# Mutations in a minibinder against a lipocalin-like protein

The binder covered a surface of β-strands, adjoining loops and a short helical segment on the lipocalin-like domain-containing protein of Roseiarcaceae bacterium H3SJ34-1. This surface mixed arginines with acidic, polar and aromatic side chains. None of the binders was made or assayed, and all structures and binding effects are predictions.

Target sequence: MGQDSSLRARFYGTWKLIGVDRMDPASGDKLGAGAVQTGFICYTDESRVMVLICRQEPDGSEPVFTSYAGSWHIEGDAVIHTVEMATRKPWVGTRQVRHFTFEGNRLILTPPTSHDFNHNKITQRSLTWEKVSQAR

Starting 64-residue minibinder: RIVVNQLDGEQVDQLMNLIRKVRRELEAKNGSATDEDVIAYLDKEEGVEPESLREVIKEIRERQ

Folding the sequences together gives this model.
């Protein structure tokens, strides 16, 4: 916790989603592409987080938006998003856990492994975000 | 044991697509498919709680 202020500052700003990698955690195998995804996440020094993700299905249907906003804080090697408002009501009040790694101008966020309905098994996803603005 | 409030946005989108796919397959096989037919199938095959599936089916209709 004594290094939280400098680590917190690395999050500040607006980040654009540039990639999603999927893998089978048991074998390490990379898995095929899903829907095309883009989006933004913004972290502020007031501990606010805002997330907007757009997914485009390959079948030509309308793009689907996922959004939530709330507070954030760091717990060890994870950033926690505490959801206060969302496009889906069941997300309000939940803690969204994301393990993070910084690589240059990129932030890699990894949600918990979870069921993947396309592959009918547990998969791991890593979302790569790239900074598009600098927090002051 | 899968409930909707535990899913993230991509998982919800995947499930919606799966629901649409299952309905089409059941309709092709049986001539028709009710919501309950789809729910029973996915409860058995994917372990998604039926009430969660009802919520997602409602959400699909609201996106029309």
């Amino acid at each position: 916790m004594g290094q939280d202020s400098s680590l917190r500052a690395r999050f500040y700003g607006t980040w654009k989603l540039i990639g999603v990698d999927r893998m089978d955690p048991a074998s390490g195998d990379k898995l095929g592409a899903g829907a095309v995804q883009t989006g933004f996440i913004c972290y502020t020094d007031e501990s606010r987080v805002m997330v907007l993700i757009c997914r485009q299905e390959p079948d030509g249907s309308e793009p689907v938006f996922t959004s939530y906003a709330g507070s954030w804080h760091i717990e060890g090697d994870a950033v926690i998003h505490t959801v206060e408002m969302a496009t889906r009501k069941p997300w309000v009040g939940t803690r969204q856990v994301r393990h993070f790694t910084f690589e240059g101008n990129r932030l890699i966020l990894t949600p918990p492994t979870s069921h993947d309905f396309n592959h009918n098994k547990i998969t791991q996803r890593s979302l790569t975000w790239e900074k598009v603005s600098q927090a002051r | 044991r899968i409930v909707v409030n535990q899913l993230d946005g991509e998982q919800v989108d995947q499930l919606m697509n799966l629901i649409r796919k299952v309905r089409r397959e059941l309709e092709a096989k049986n001539g028709s498919a009710t919501d309950e037919d789809v729910i029973a199938y996915l409860d058995k095959e994917e372990g998604v709680e039926p009430e969660s599936l009802r919520e997602v089916i409602k959400e699909i209709r609201e996106r029309q």

The starting design, which was the first lead, engaged mainly through its N-terminal loop and helix 1. Each round mutated the current lead. Residues below belong to the binder unless assigned to the target.

## Round 1: Gln11Glu

Modelling Gln11Glu suggested poorer binding. In helix 1, Gln11 had hydrogen-bonded to the backbone of target His115, whereas Glu11 only grazed target Ser114, His115 and Phe117. Asp13 also lost contact with target Val64. In this setting, the carboxylate apparently could not stand in for the amide.

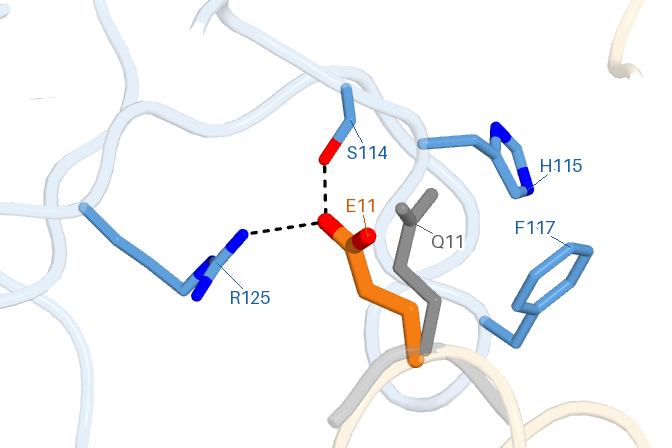
Gln11Glu, with the old side chain in gray, the new one in orange, and target Ser114, His115, Phe117 and Arg125 in blue. In every panel, a dashed line is a polar contact in that particular model; only those that persist from model to model count as bonds in the text.

## Round 2: Glu10Ser/Glu46Ala

Glu10Ser/Glu46Ala was predicted to be a major setback. Glu10 in helix 1 had formed salt bridges with target Arg22 and Arg125 and a hydrogen bond with target Gln37; the short, neutral serine scarcely reached the arginines. In helix 2, Ala46 gave up a hydrogen bond to target His115 and contact with target Phe117. The Gly9 backbone also lost its bond to target Arg55. The mutations' separate costs could not be resolved.

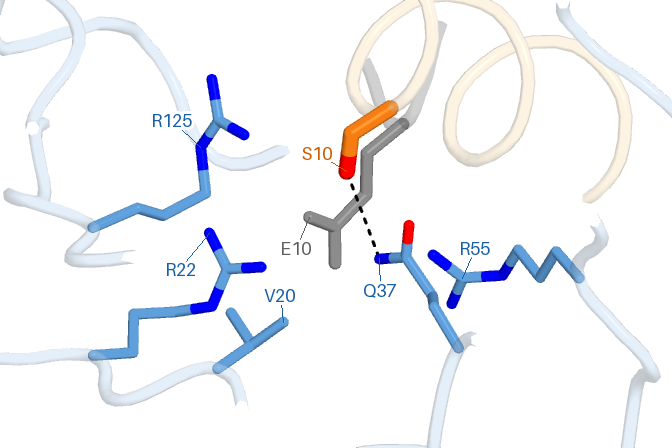
Glu10Ser among target Arg22, Gln37, Arg55 and Arg125.

## Round 3: Asn17Gln

The Asn17Gln variant performed worse than the current lead in the predictions. The longer amide in helix 1 kept the hydrogen bond to target Glu57 and added packing against it, while Glu46 lost contact with target Phe117. These small changes did not clearly explain the decline.

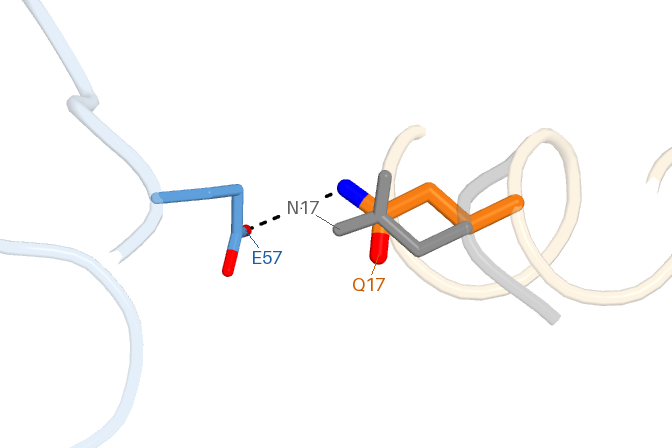
Asn17Gln beside target Glu57.

## Round 4: Val4Glu/Gln14His

Val4Glu/Gln14His was expected to fall far behind the current lead if tested. Val4 in the N-terminal loop had only brushed target Arg88 and Pro90. Gln14 in helix 1 had hydrogen-bonded to the backbone of target Phe117 and lain against target Phe117 and Asn118. The variant could not be placed reliably on the target, so the cause remained open.

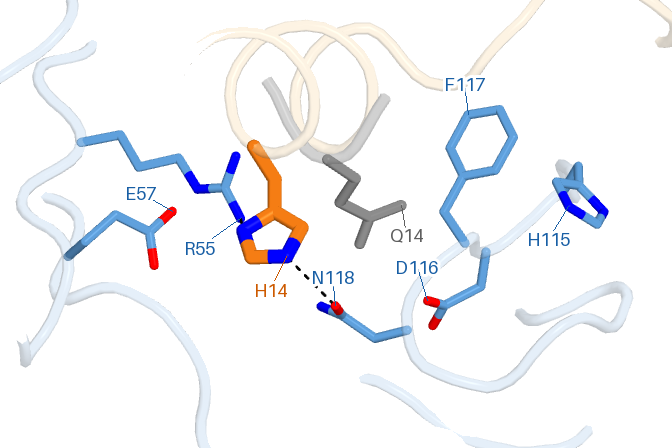
Gln14His with target His115, Asp116, Phe117 and Asn118.

## Round 5: Val4Ser

For Val4Ser, the computed verdict was a roughly equivalent binder, and the lead was retained. Ser4 turned a glancing contact with target Arg88 into backbone and side-chain hydrogen bonds. Asn5 also reached target Thr94, and Gln11 bonded to target Ser114. Exposed hydrogen bonds compete with water, which may explain the absence of a gain.

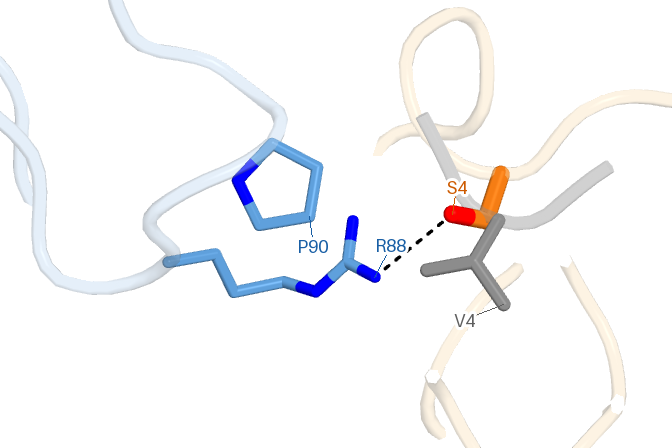
Val4Ser near target Arg88 and Pro90.

## Round 6: Leu7Glu/Gln14Phe

Calculations on Leu7Glu/Gln14Phe pointed to weaker binding. Loop residue 7 kept its backbone bond to target Trp91 but moved from target Phe117 to target Thr94. Phe14 still lay against target Phe117 and Asn118, although its ring could not supply the glutamine's hydrogen bond. The binder shifted, gaining bonds to target Arg88 and Ser114 while losing those from Gly9 to target Arg55 and from Glu46 to target His115. Neither mutation could be blamed alone.

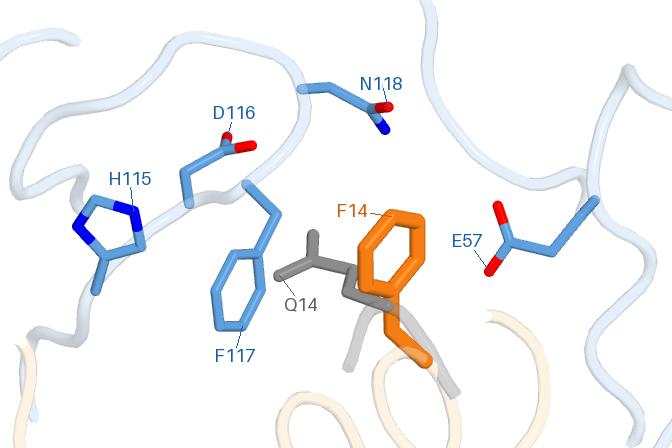
Gln14Phe with target Asp116, Phe117 and Asn118.

## Round 7: Glu10Gln

Glu10Gln was a likely setback, according to the model. Glutamine hydrogen-bonded to target Arg125 and rested against it, but the salt bridges and the bond to target Gln37 disappeared, as did the Gly9 bond to target Arg55. Because the side chains are similar in size, the result implicated the negative charge.

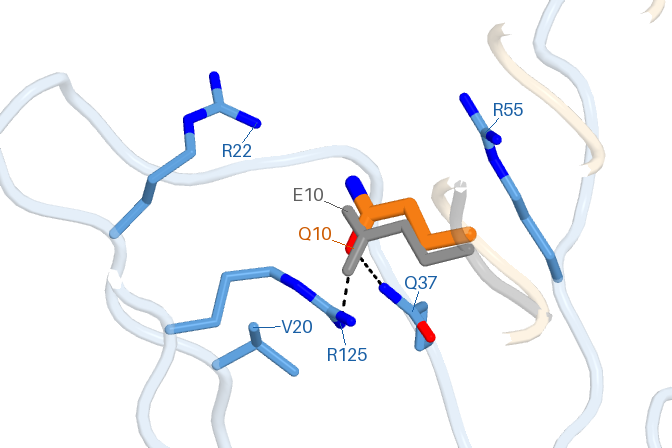
Glu10Gln among target Arg22, Gln37, Arg55 and Arg125.

## Round 8: Glu55Arg

The Glu55Arg variant was predicted to perform about on par with the current lead and was not adopted. Glu55 in helix 3 had no stable target contact, and the new arginine merely skimmed target Pro90. This peripheral position seemed to tolerate charge reversal, even though Glu46 lost contact with target Phe117.

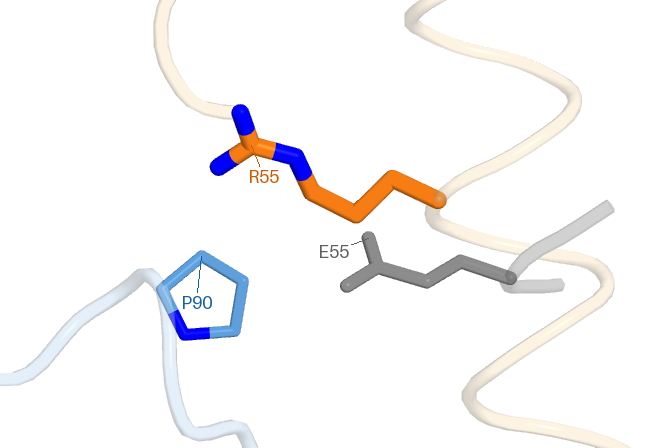
Glu55Arg near target Pro90.

## Round 9: Glu10Tyr/Arg63Gly

Glu10Tyr/Arg63Gly was expected to trail the current lead by a wide margin. Tyr10 lay against target Arg55 and Arg125 but offered no countercharge, and Gly9 again lost its bond. In helix 3, Gly63 gave up only a faint contact with target Val64. The missing salt bridges were a plausible cause, although glycine can also destabilize a helix.

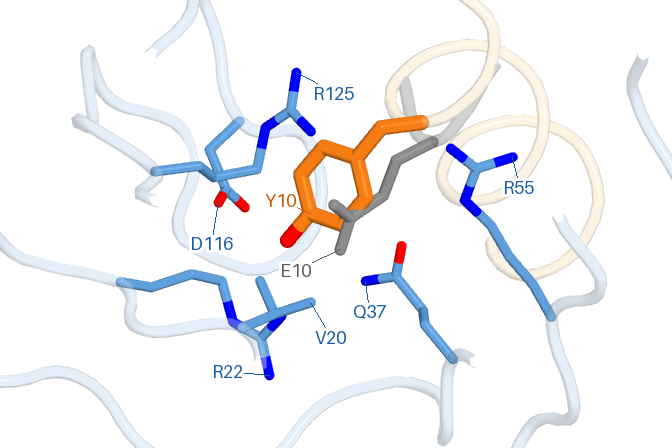
Glu10Tyr among target Arg22, Arg55, Asp116 and Arg125.

## Round 10: Asn17Thr

The computed verdict on Asn17Thr was an impaired binder. Threonine lost the hydrogen bond to target Glu57 and found no lasting replacement. Its short, branched side chain probably lacked the reach, although the earlier glutamine result indicated that this bond alone was not sufficient.

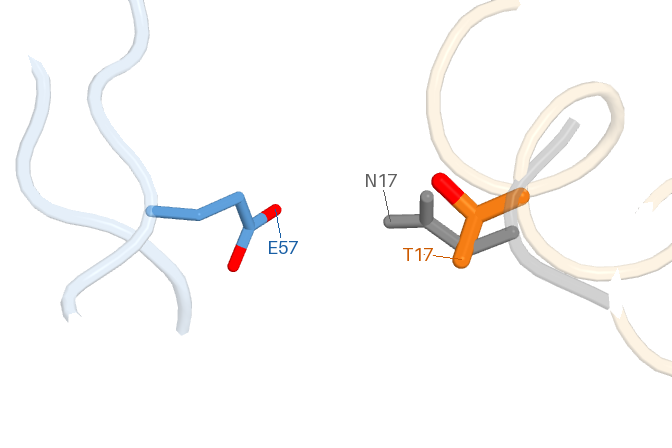
Asn17Thr beside target Glu57.

## Round 11: Glu10Gln/Val12Trp

Modelling Glu10Gln/Val12Trp suggested much poorer binding. No dependable bound arrangement emerged, so new contacts could not be assigned. Val12 in helix 1 had rested against target Arg88. Since Glu10Gln alone had cost less, the bulky tryptophan probably compounded the loss of charge.

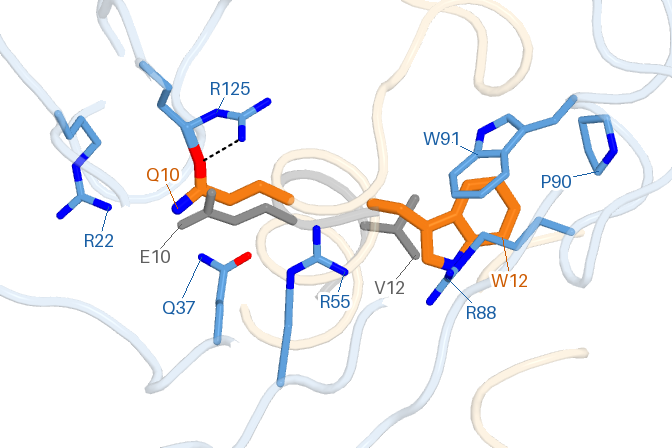
Glu10Gln/Val12Trp with target Arg22, Arg55, Arg88, Trp91 and Arg125.

## Round 12: Glu10Ala

Glu10Ala was predicted to be a severe setback. Alanine touched target Arg125 but made none of the glutamate's polar interactions, and the Gly9 bond to target Arg55 was lost. A new bond from Gln14 to target Asp116 evidently did not compensate. Glutamine had fared less badly, perhaps because it could still hydrogen-bond to an arginine.

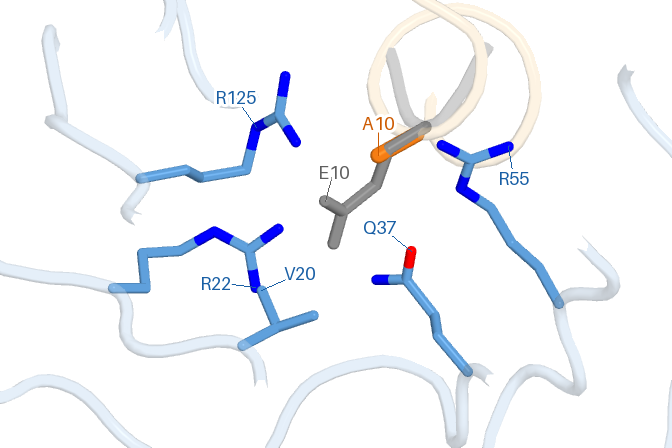
Glu10Ala among target Arg22, Gln37, Arg55 and Arg125.

## Round 13: Leu7Gln/Gln11Glu

The Leu7Gln/Gln11Glu variant outperformed the current lead in the predictions and replaced it. Gln7 kept the backbone bond to target Trp91 and settled against target Thr94 instead of target Phe117. Glu11 preserved the bond to the backbone of target His115 and added packing against target His115 and Phe117.

The binder shifted, so that the Gln6 backbone bonded to target Arg88 and Asp8 to target Ser114, while Gly9, Gln14 and Leu18 lost contacts with target Arg55, Asn118 and Phe117, respectively. Gln11Glu alone had been unfavorable, so Gln7 may have permitted an arrangement that accommodated Glu11. Leu7Gln was not examined by itself.

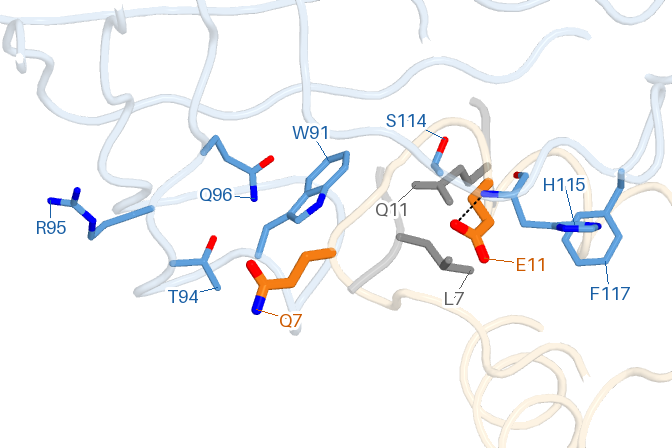
Leu7Gln/Gln11Glu with target Trp91, Thr94, Ser114, His115 and Phe117.

## Round 14: Asp13Leu

Asp13Leu was expected to come out ahead of the current lead and was carried forward. Asp13 in helix 1 had formed a salt bridge with target Arg55 and touched target Val64; leucine nestled against both. Nonpolar contact with the valine and the arginine's aliphatic stem may have been worth more than the ion pair. The gain came despite Glu10 now sitting near the like charge of target Asp116.

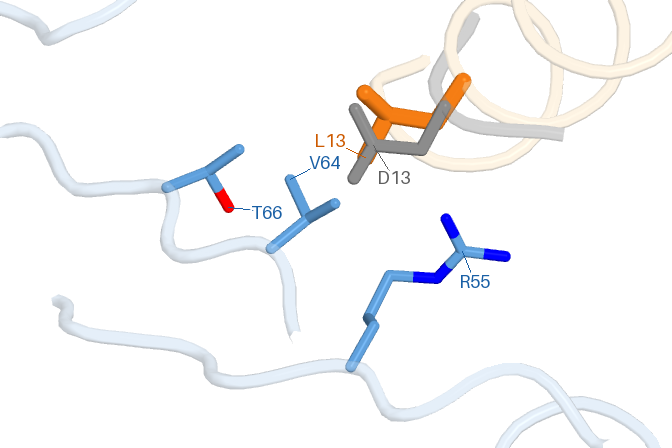
Asp13Leu with target Arg55, Val64 and Thr66.

## Round 15: Glu46Phe

Glu46Phe was computed to give an essentially equivalent binder and was not kept. In this lead, Glu46 only brushed target Asn120, and phenylalanine stayed similarly marginal near target Phe117 and Asn120. Changes elsewhere, including Glu10 trading its salt bridge with target Arg125 for one with target Arg55, apparently balanced out.

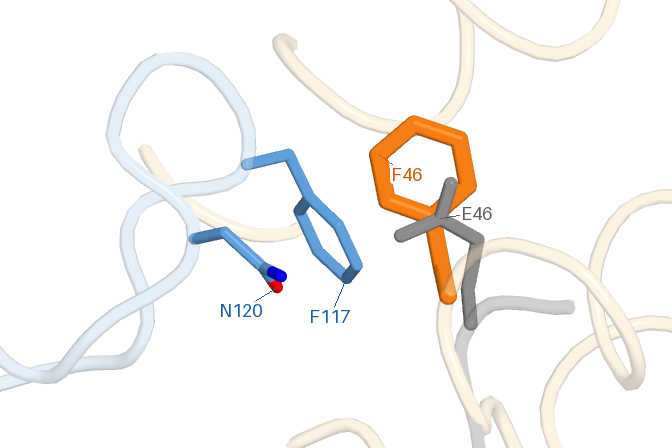
Glu46Phe near target Phe117 and Asn120.

## Round 16: Val4Phe

Calculations on Val4Phe indicated far weaker binding. A faint contact with target Phe117 gave way to an equally faint one with target Arg88. Gln6 gained contacts with target Pro90 and Trp91, but Glu11 lost its bond to the backbone of target His115. The large ring may have rearranged the loop, though its own contacts did not explain so large a loss.

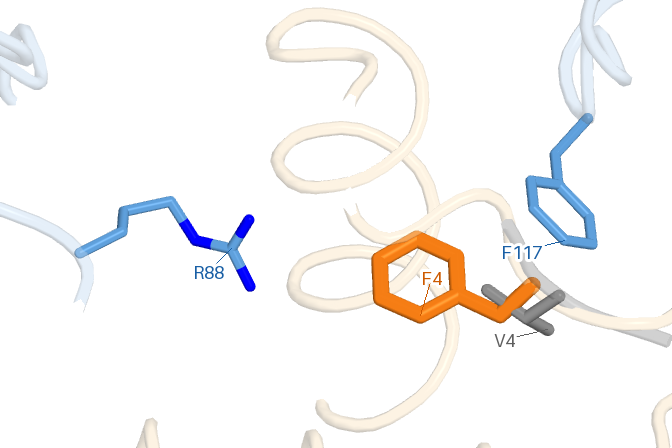
Val4Phe near target Arg88 and Phe117.

## Round 17: Glu10Asp

Glu10Asp was a predicted improvement and became the lead. Aspartate kept the salt bridges with target Arg22 and Arg125 and added one with target Arg55. It gave up the bond to target Gln37 but no longer lay close to target Asp116, so the shorter side chain probably placed the charge more favorably. Leu18 also regained contact with target Phe117, while Glu11 and Leu13 lost packing against target Phe117 and Val64, respectively.

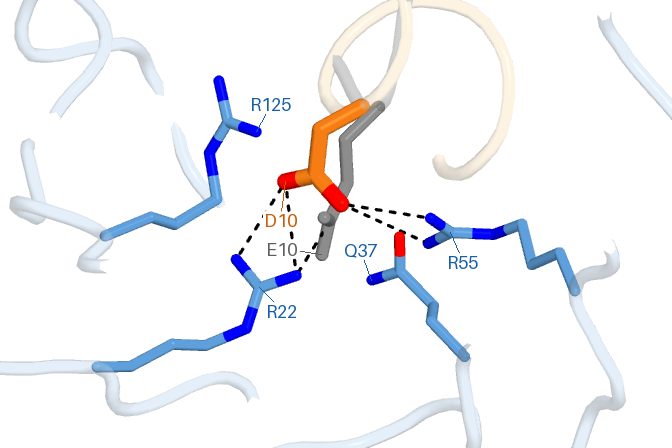
Glu10Asp among target Arg22, Gln37, Arg55 and Arg125.

## Leu7Gln/Glu10Asp/Gln11Glu/Asp13Leu

The best design combined these mutations and was predicted to bind far better than the starting design, with a confidently modelled interface.

Final sequence: RIVVNQQDGDEVLQLMNLIRKVRRELEAKNGSATDEDVIAYLDKEEGVEPESLREVIKEIRERQ

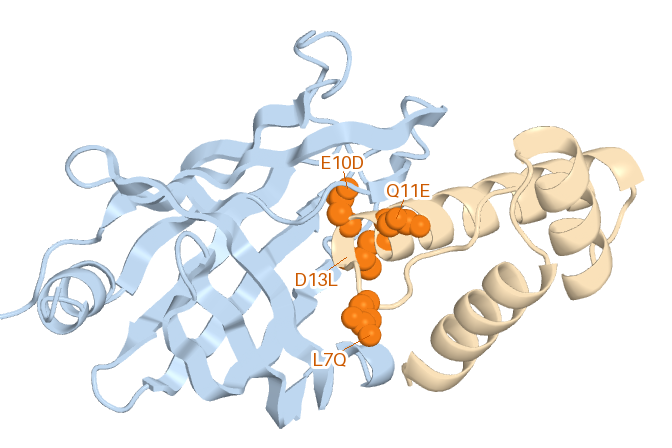
The final complex, with the target in pale blue, the binder in pale orange and the mutated side chains as orange spheres.

## What the predictions favored

The clearest preference was for a carboxylate at position 10, facing target Arg22, Arg55 and Arg125. Aspartate did best, and every variant with a neutral residue there fell behind. The predictions also favored leucine over aspartate at position 13, Gln7 together with Glu11, and asparagine at position 17 beside target Glu57.

In the final model, nonpolar Ile2, Leu15, Leu18 and Val48 gathered around target Phe117, while Asp8, Arg20 and Glu59 paired with target Arg125, Asp59 and Arg88, respectively; these binder positions were never varied. Keeping the compact Val12 and the hydrogen-bonding Gln14 appeared prudent, although they were changed only in double mutants. Positions 46 and 55 offered no gain. Beyond neutralizing position 10, the changes to avoid were phenylalanine at position 4, glutamine or threonine at position 17, and Gln11Glu on its own.